Mutating a nanobody against UPF0102 protein A2Z12_06245

The target is UPF0102 protein A2Z12_06245, from unclassified Actinomycetota.

Target sequence: MQASRRHLGAVGESVALGFLSRRGARLVARNLACPCGEIDLLVSVDGLLVAVEVKTRVGGDPADQFTVAKQRAMREAAASLHPRPDRVDLVTVRFDRSGATMRWIRSVL

Starting nanobody, numbered sequentially along the chain: DVQLQESGGGLVQAGGSLRLSCAASGSISSFNLMGWWRQAPGKEREFVARIDSGGAIKLADSVKGRFTISIDSAENTLALQMNRLKPEDTAVYYCFAIKQKLYWGQGTQVTVSS

Modelled complex:
Amino acid sequence: MQASRRHLGAVGESVALGFLSRRGARLVARNLACPCGEIDLLVSVDGLLVAVEVKTRVGGDPADQFTVAKQRAMREAAASLHPRPDRVDLVTVRFDRSGATMRWIRSVL
Amino acid sequence: DVQLQESGGGLVQAGGSLRLSCAASGSISSFNLMGWWRQAPGKEREFVARIDSGGAIKLADSVKGRFTISIDSAENTLALQMNRLKPEDTAVYYCFAIKQKLYWGQGTQVTVSS
């Protein structure tokens, strides 16, 4: 299937959720609407409520998509949420010929 | 599609106790996260307590040792037991729950007199 940007993002979020779940996270909400945007994943892990931004890319480094503008938007979205997340994390999902590589980068904001 | 209704608020003397309840129209065990927040006049909303579907609990530092959060599956309610109440605990208390989106109730007033 030829992935559109929206489809690739949804697949990446599902992969990221599986990755986080195996590491003790419990899903609280997915694609949670906020006054200032949307939170890709909201999870409960290690006693914390964590907003997770998921960036997915084929071939390139997905971390490059976590721009200053996106970081500012994510900070505003998280701050507007009640209950307010304790932390904002980034999960990158990189697809290539060998499969998917995930990185969990804690406390990115 | 979910309705939350708080009860158990009222006027109490400092040092006293109250038990708040939050009734849900659906099964309370279906929520991924439930809890309480409060808002005093002229102040921003304040997190009080939460419990996730695995039973993990977090309390605000200001209420640790005095408040207890629990789920009563038989009554289909979320409870907040508030002990050793202080005038600073005076606020409207709101129940919240998260499933596919955020739900919250209309609030119940707690007033603690000195």
């Amino acid at each position: 299937m030829q992935a559109s940007r929206r489809h690739l993002g949804a697949v990446g979020e599902s992969v990221a959720l599986g990755f986080l779940s195996r590491r003790g996270a419990r899903l609280v909400a997915r694609n949670l609407a906020c006054p200032c945007g949307e939170i890709d994943l909201l999870v409960s892990v290690d006693g914390l409520l964590v907003a997770v931004e998921v960036k997915t890319r084929v071939g390139g480094d997905p971390a490059d998509q976590f721009t200053v503008a996106k970081q500012r938007a994510m900070r505003e979205a998280a701050a507007s949420l009640h209950p307010r997340p304790d932390r904002v994390d980034l999960v990158t999902v990189r697809f290539d010929r060998s499969g998917a590589t995930m990185r969990w980068i804690r406390s990115v904001l | 599609d979910v309705q939350l209704q708080e009860s158990g608020g009222g006027l109490v003397q400092a040092g006293g106790s109250l038990r708040l309840s939050c009734a849900a129209s659906g099964s309370i065990s279906s929520f991924n996260l439930m809890g309480w927040w409060r808002q005093a006049p002229g102040k921003e909303r304040e997190f009080v307590a939460r419990i996730d579907s695995g039973g993990a609990i977090k309390l605000a530092d200001s209420v640790k040792g005095r408040f207890t959060i629990s789920i009563d599956s038989a009554e289909n309610t979320l409870a907040l037991q508030m002990n050793r109440l202080k005038p600073e605990d005076t606020a409207v208390y709101y129940c919240f729950a998260i499933k596919q989106k955020l739900y919250w109730g209309q609030g119940t007033q707690v007033t603690v007199s000195s």

All structures and binding effects here are computed rather than measured, and they may be mistaken.

The first step mutates the binder from S to Y at position 53, in CDR2, and from L to H at position 102, in CDR3. The variant's engagement with the target likely fades. Originally, S53 grazes target R26, while L102 brushes target L32, H82 and P83. The variant cannot be placed reliably, so its contacts are unknown and neither mutation can be singled out. The starting design remains the parent sequence.

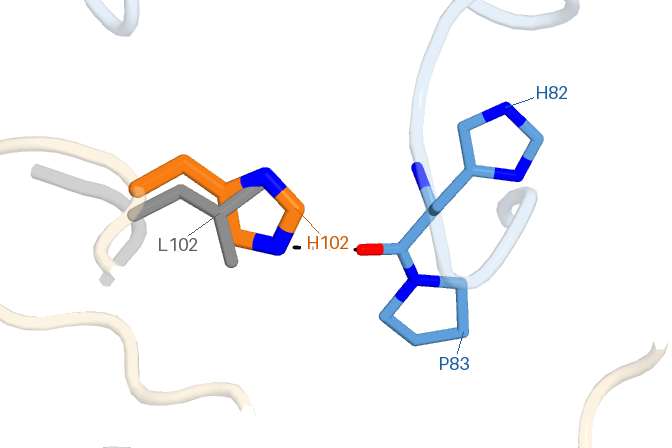
L to H at position 102 near target H82 and P83, with the old side chain gray, the new one orange and target residues blue. Throughout, dashed lines are the polar contacts of just the one model drawn; a bond that most other predictions lack is treated as absent in the text.

Next comes F to Y at position 96, in CDR3. Compared with the parent sequence, it produces about equivalent predicted binding. Both rings rest against P83 in a target loop, and the added hydroxyl finds no partner on the target. F96 stays.

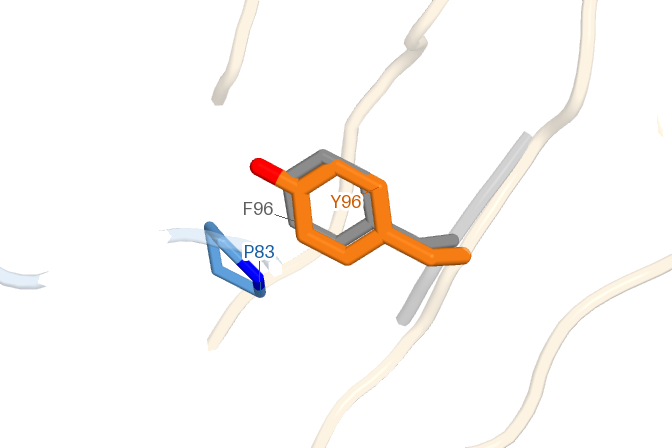
F to Y at position 96, beside target P83.

Changing N to G at position 32, in CDR1, together with L to E at position 102 appears to improve predicted binding. N32 lies against target L27 and V28 and hydrogen-bonds to the V28 backbone, whereas glycine only skims them. E102, unlike the loosely touching leucine, settles against target L81 and H82 and hydrogen-bonds to the H82 backbone.

Other contacts shift too. Binder L33 trades target V28 for P83, binder I98 reaches target L32, and binder Q100 gains a backbone-to-backbone hydrogen bond with target A33, while binder D52 rests less closely on target S44. The binder may be seating itself differently, though the credit cannot be divided between the mutations. Both enter the parent sequence.

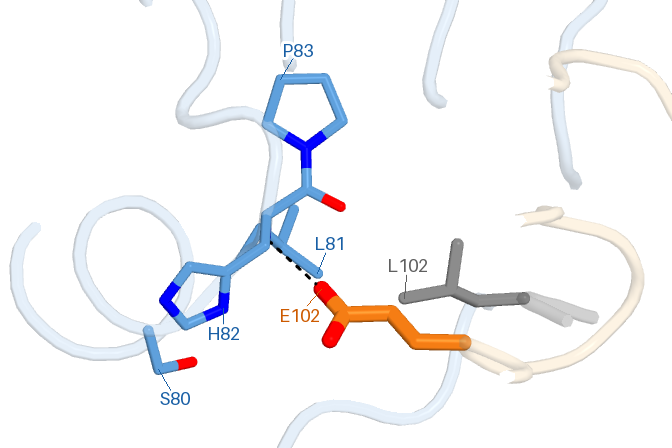
L to E at position 102, with target S80, L81, H82 and P83.

Bearing F to N at position 96, the binder is predicted to bind more strongly. The phenylalanine ring, by now against target H82 and P83, gives way to a small amide that hydrogen-bonds to the H82 backbone. Binder R50 also comes to rest on P83. A smaller, polar residue may let this target loop nestle closer. N96 is carried forward.

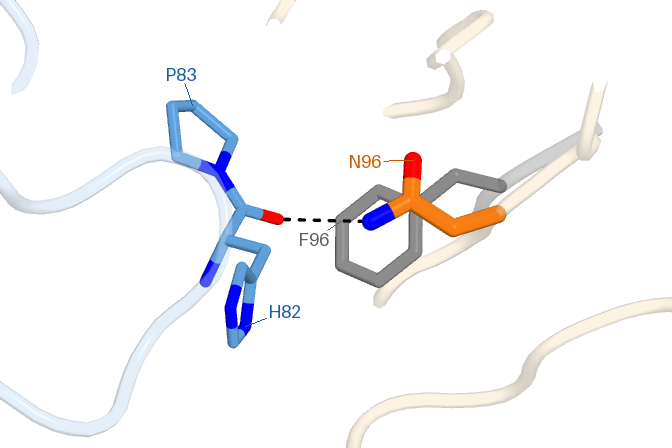
F to N at position 96, with target H82 and P83.

With Q to G at position 100, in CDR3, engagement with the target likely weakens. The backbone hydrogen bond to target A33 survives, so the contacts do not explain the decline. Glycine's flexibility might make this stretch costlier to hold in place. Q100 stays.

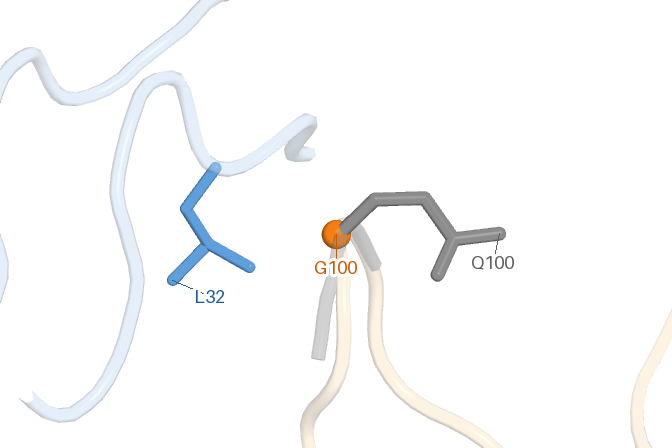
Q to G at position 100, near target L32.

G to D at position 54, in CDR2, produces looser predicted binding than the parent sequence. Glycine hardly reaches target R26, while aspartate lies against it and forms a salt bridge. However, binder R50 loses its salt bridge to target D86, and binder D52 its hydrogen bond to target S44. The new charge pair seems to cost more in neighbouring contacts than it returns, and G54 is retained.

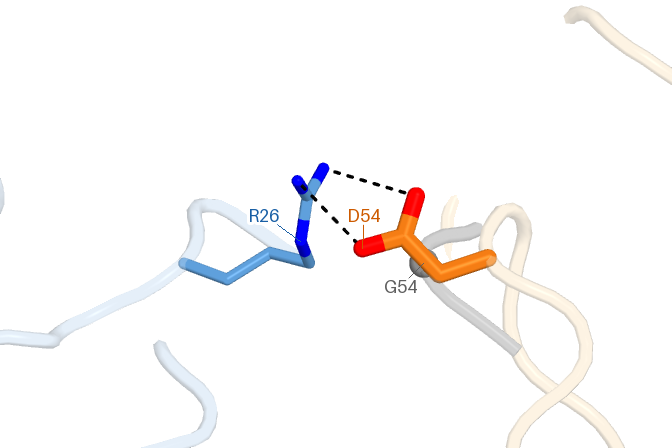
G to D at position 54, beside target R26.

R to Y at position 50, also in CDR2, appears to strengthen binding in the model. Arginine both leans on target P83 and pairs with target D86, and tyrosine keeps only the proline contact. Giving up a salt bridge can pay, since charged groups are costly to strip of water, and an uncharged residue may better suit the surface around P83. Y50 joins the parent sequence.

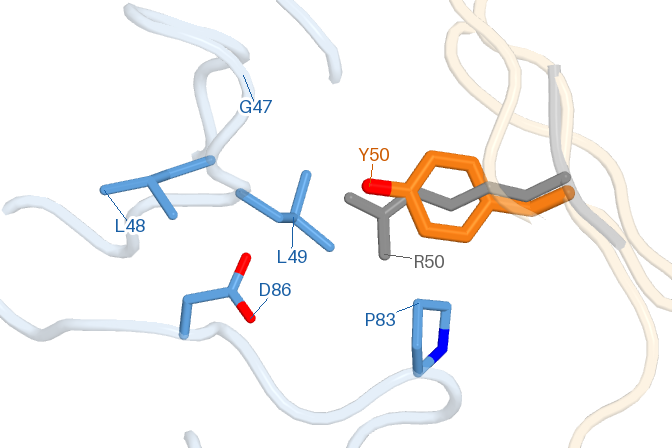
R to Y at position 50, with target residues including L49, P83 and D86.

Bearing L to F at position 33, in CDR1, and I to V at position 98, in CDR3, the binder is expected to bind much less strongly. L33 sits among target V28, L49 and P83, whereas phenylalanine exchanges L49 for H82. I98 spans target L32 and L42, but the shorter valine reaches only L32. Binder D52 also loses its hydrogen bond to target S44. Both mutations stay hydrophobic, which suggests that shape matters here, though their effects cannot be separated. Neither is kept.

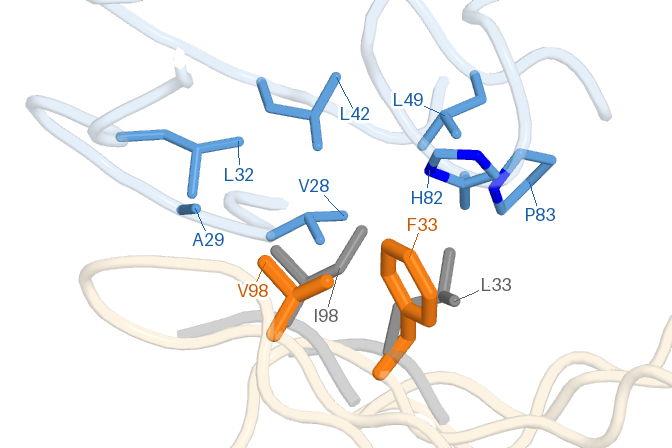
L to F at position 33 and I to V at position 98, with target residues including V28, L32, L42 and L49.

After K to T at position 58, in CDR2, engagement likely falls sharply. Lysine forms a salt bridge with target D86, while the short, neutral threonine makes no lasting target contact. Binder L33 also slips off target V28, and binder I98 off target L42. With arginine gone from position 50, K58 may be an especially important anchor to D86, and it stays.

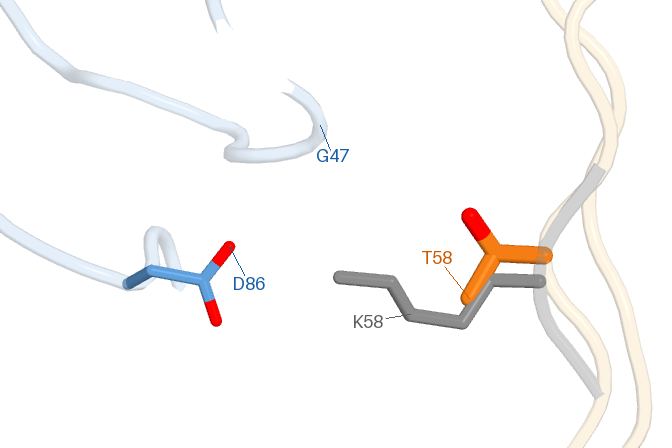
K to T at position 58, with target G47 and D86.

L to Y at position 33 produces much looser predicted binding than the parent sequence. Tyrosine keeps target P83 but loses V28 and L49, and the salt bridge from binder K58 to target D86 disappears. This mutation comes alone, so it gives clearer evidence than the phenylalanine variant that an aromatic ring fits poorly in this hydrophobic patch. L33 remains.

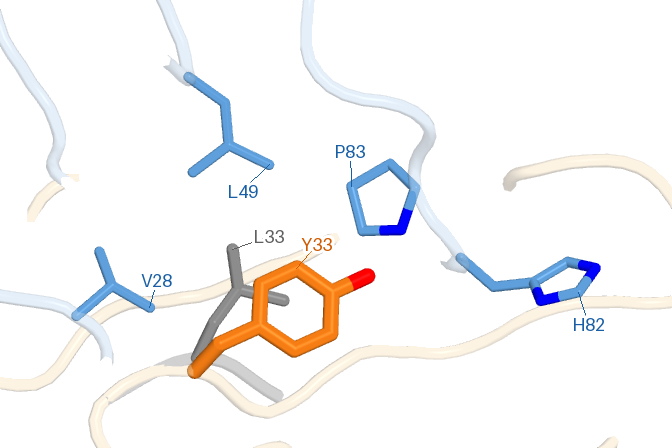
L to Y at position 33, with target V28, L49, H82 and P83.

D to E at position 52, in CDR2, combined with E to D at position 102 appears to impair predicted binding severely. E52 preserves the aspartate's salt bridge to target R26 and hydrogen bond to target S44. In the parent sequence, E102 lies along target L81 and H82 and hydrogen-bonds to both the backbone and side chain of H82, but D102 merely brushes target L32 and H82. Binder N96 loses its bond to H82 as well. The contacts point to insufficient reach at position 102, without clearing E52, and both mutations are dropped.

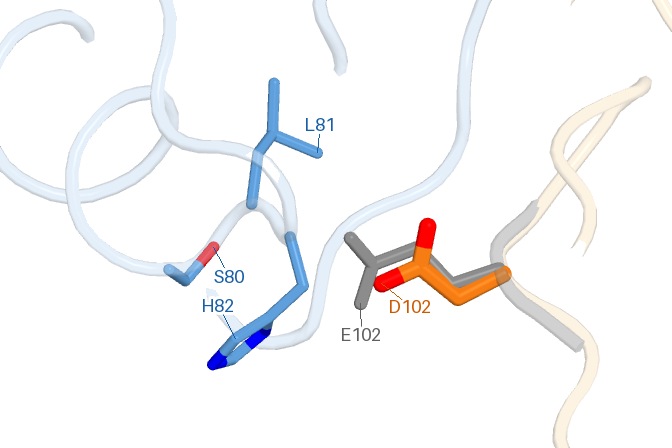
E to D at position 102, with target S80, L81 and H82.

Bearing G to A at position 32, the binder is predicted to bind far less strongly. The added methyl group presses on target V28, which glycine only skims, while binder I98 loses target L42. Even this small addition may prop the binder away from the target or disturb a loop shape that glycine allows. G32 stays.

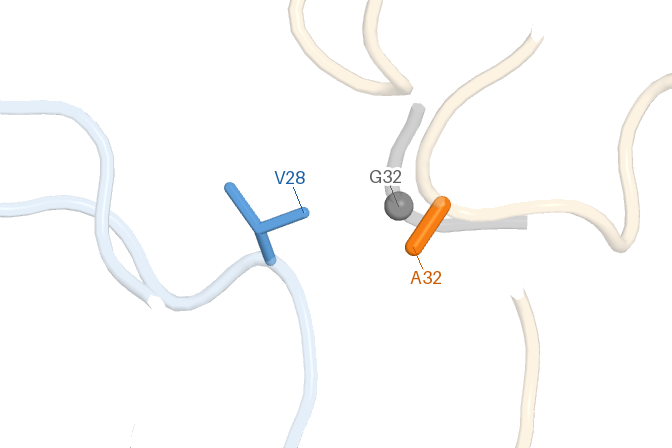
G to A at position 32, beside target V28.

With Y to N at position 50, engagement likely remains about steady. Asparagine makes only faint contact with target P83, where the ring lay firmly, and binder L33 loses target V28. The ring therefore seems dispensable, and the earlier gain may owe more to removing arginine. The parent sequence keeps Y50.

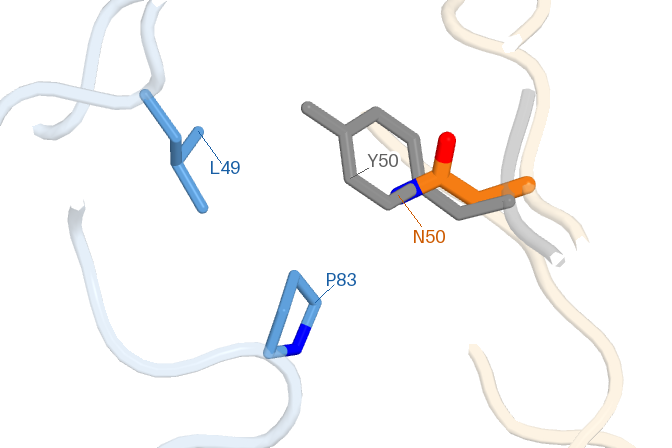
Y to N at position 50, with target L49 and P83.

G to Q at position 32 produces far weaker predicted binding than the parent sequence. No dependable binding arrangement emerges, so the glutamine's contacts cannot be read. Together with the alanine result, this suggests little tolerance for a side chain next to target V28 in the current design. G32 is retained.

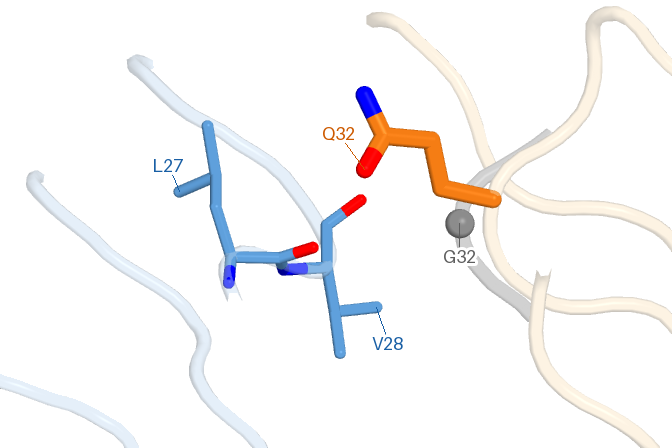
G to Q at position 32, with target L27 and V28.

N to T at position 96 appears to have little effect on predicted binding. Threonine gives up the hydrogen bond to the target H82 backbone and has no persistent target contact, and binder L33 loses target P83. Asparagine's advantage over phenylalanine may thus come more from shedding the bulky ring than from that bond. N96 stays.

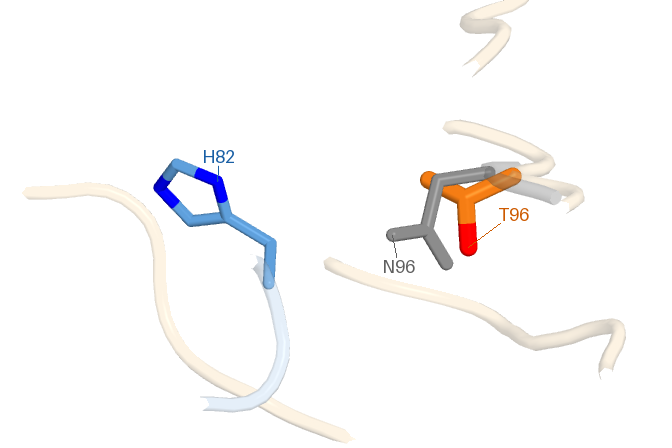
N to T at position 96, near target H82.

Bearing I to R at position 98, the binder is expected to bind much more weakly. Isoleucine fits against target L32 and L42, whereas the arginine variant has no trustworthy placement. A long, charged side chain is probably a poor match for these leucines, so I98 remains.

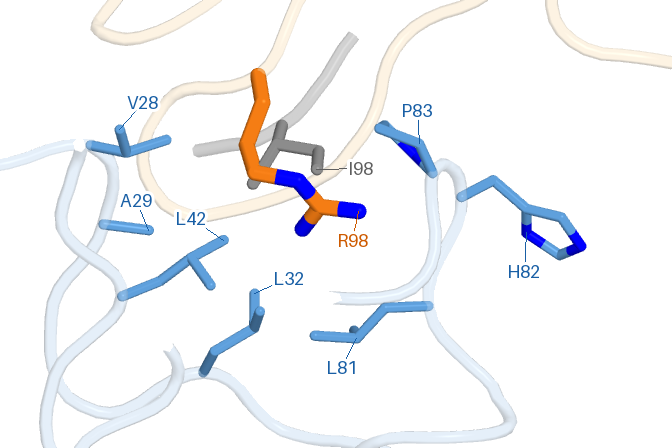
I to R at position 98, with target residues including V28, L32 and L42.

With Y to E at position 50 and D to S at position 52, engagement likely drops steeply. In the parent sequence, Y50 covers target P83 and D52 links to target R26 and S44, but the model cannot settle on a position for the variant. Serine cannot form the salt bridge, and glutamate might be repelled by target D86. Either could be responsible, and neither is kept.

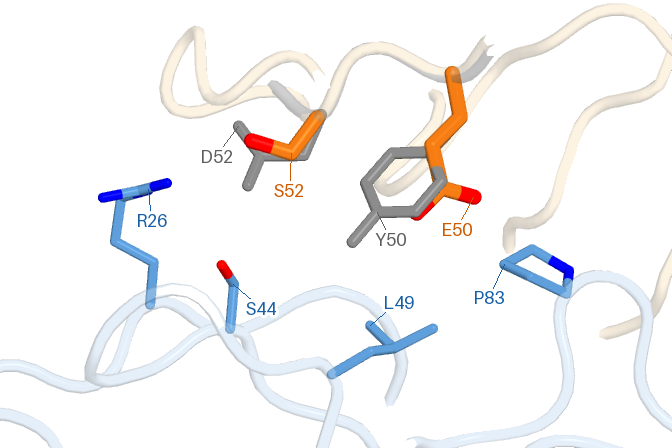
Y to E at position 50 and D to S at position 52, overlaid on the parent's pose, with target R26, S44, L49 and P83.

G to L at position 32 together with N to D at position 96 produces much looser predicted binding than the parent sequence. The variant's contacts are too uncertain to describe. Leucine may crowd target V28, in line with the alanine and glutamine results, while aspartate lacks the amide that can donate a hydrogen bond to the target H82 backbone. Their shares are unknown, and both are discarded.

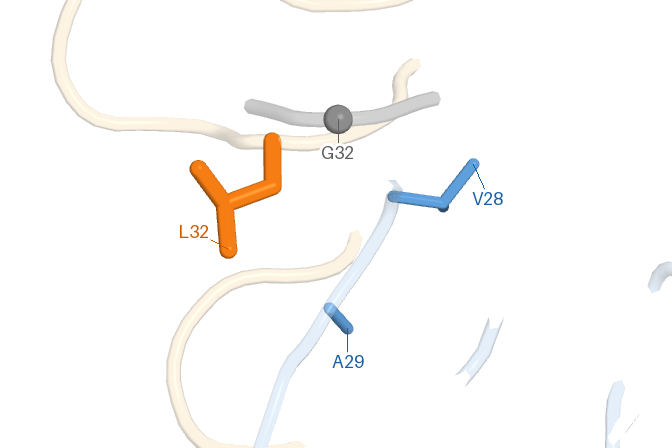
G to L at position 32, with target V28 and A29.

E to Y at position 102 appears to impair binding greatly in the model. Tyrosine keeps the contacts with target L81 and H82, including the backbone hydrogen bond, and adds target L32. It loses the bond to the H82 side chain, however, and binder I98 leaves target L42. The ring may disturb its neighbour while replacing glutamate's polar contacts incompletely. E102 stays.

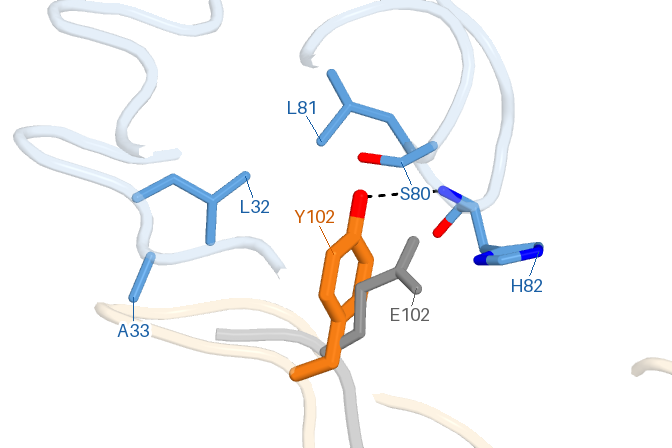
E to Y at position 102, with target residues including L32, L81 and H82.

The best design overall carries N to G at position 32, R to Y at position 50, F to N at position 96 and L to E at position 102. It is predicted to bind far better than the starting nanobody, with a confidently modelled interface.

Final sequence: DVQLQESGGGLVQAGGSLRLSCAASGSISSFGLMGWWRQAPGKEREFVAYIDSGGAIKLADSVKGRFTISIDSAENTLALQMNRLKPEDTAVYYCNAIKQKEYWGQGTQVTVSS

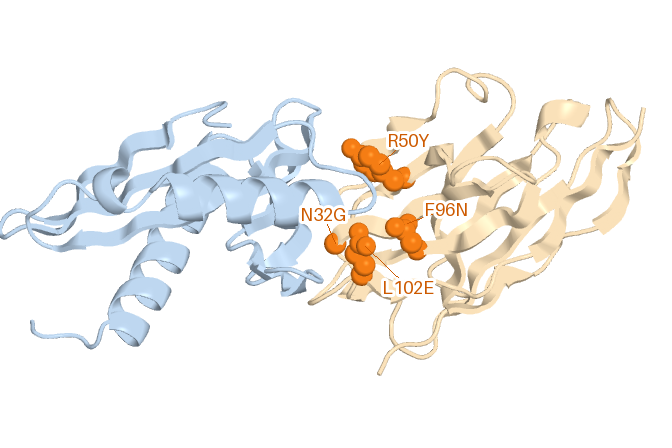
The final complex, with the target pale blue, the binder pale orange and side chains that differ from the start as orange spheres.

The predictions favor a binder that grips the target's H82 and P83 loop while fitting aliphatic side chains against the neighbouring strands. Leucine at binder position 33 meets target V28, L49 and P83, and isoleucine at 98 meets target L32 and L42. Glutamate at 102 has the reach and polarity to hold H82, and the binder's framework residues W37 and W104 also lie against that loop. Around this core, binder D52 pairs with target R26 and S44, binder K58 with target D86, and the backbone of binder Q100 with target A33.

Elsewhere, the predictions favor glycine at binder position 32, an uncharged residue such as tyrosine or asparagine at 50, and a small polar one such as asparagine or threonine at 96. They argue against adding a side chain at 32, aromatic rings at 33, 96 or 102, arginine at 50 or 98, glycine at 100 and losing the lysine at 58. They also discourage aspartate at 54, whose new salt bridge comes at the expense of established contacts.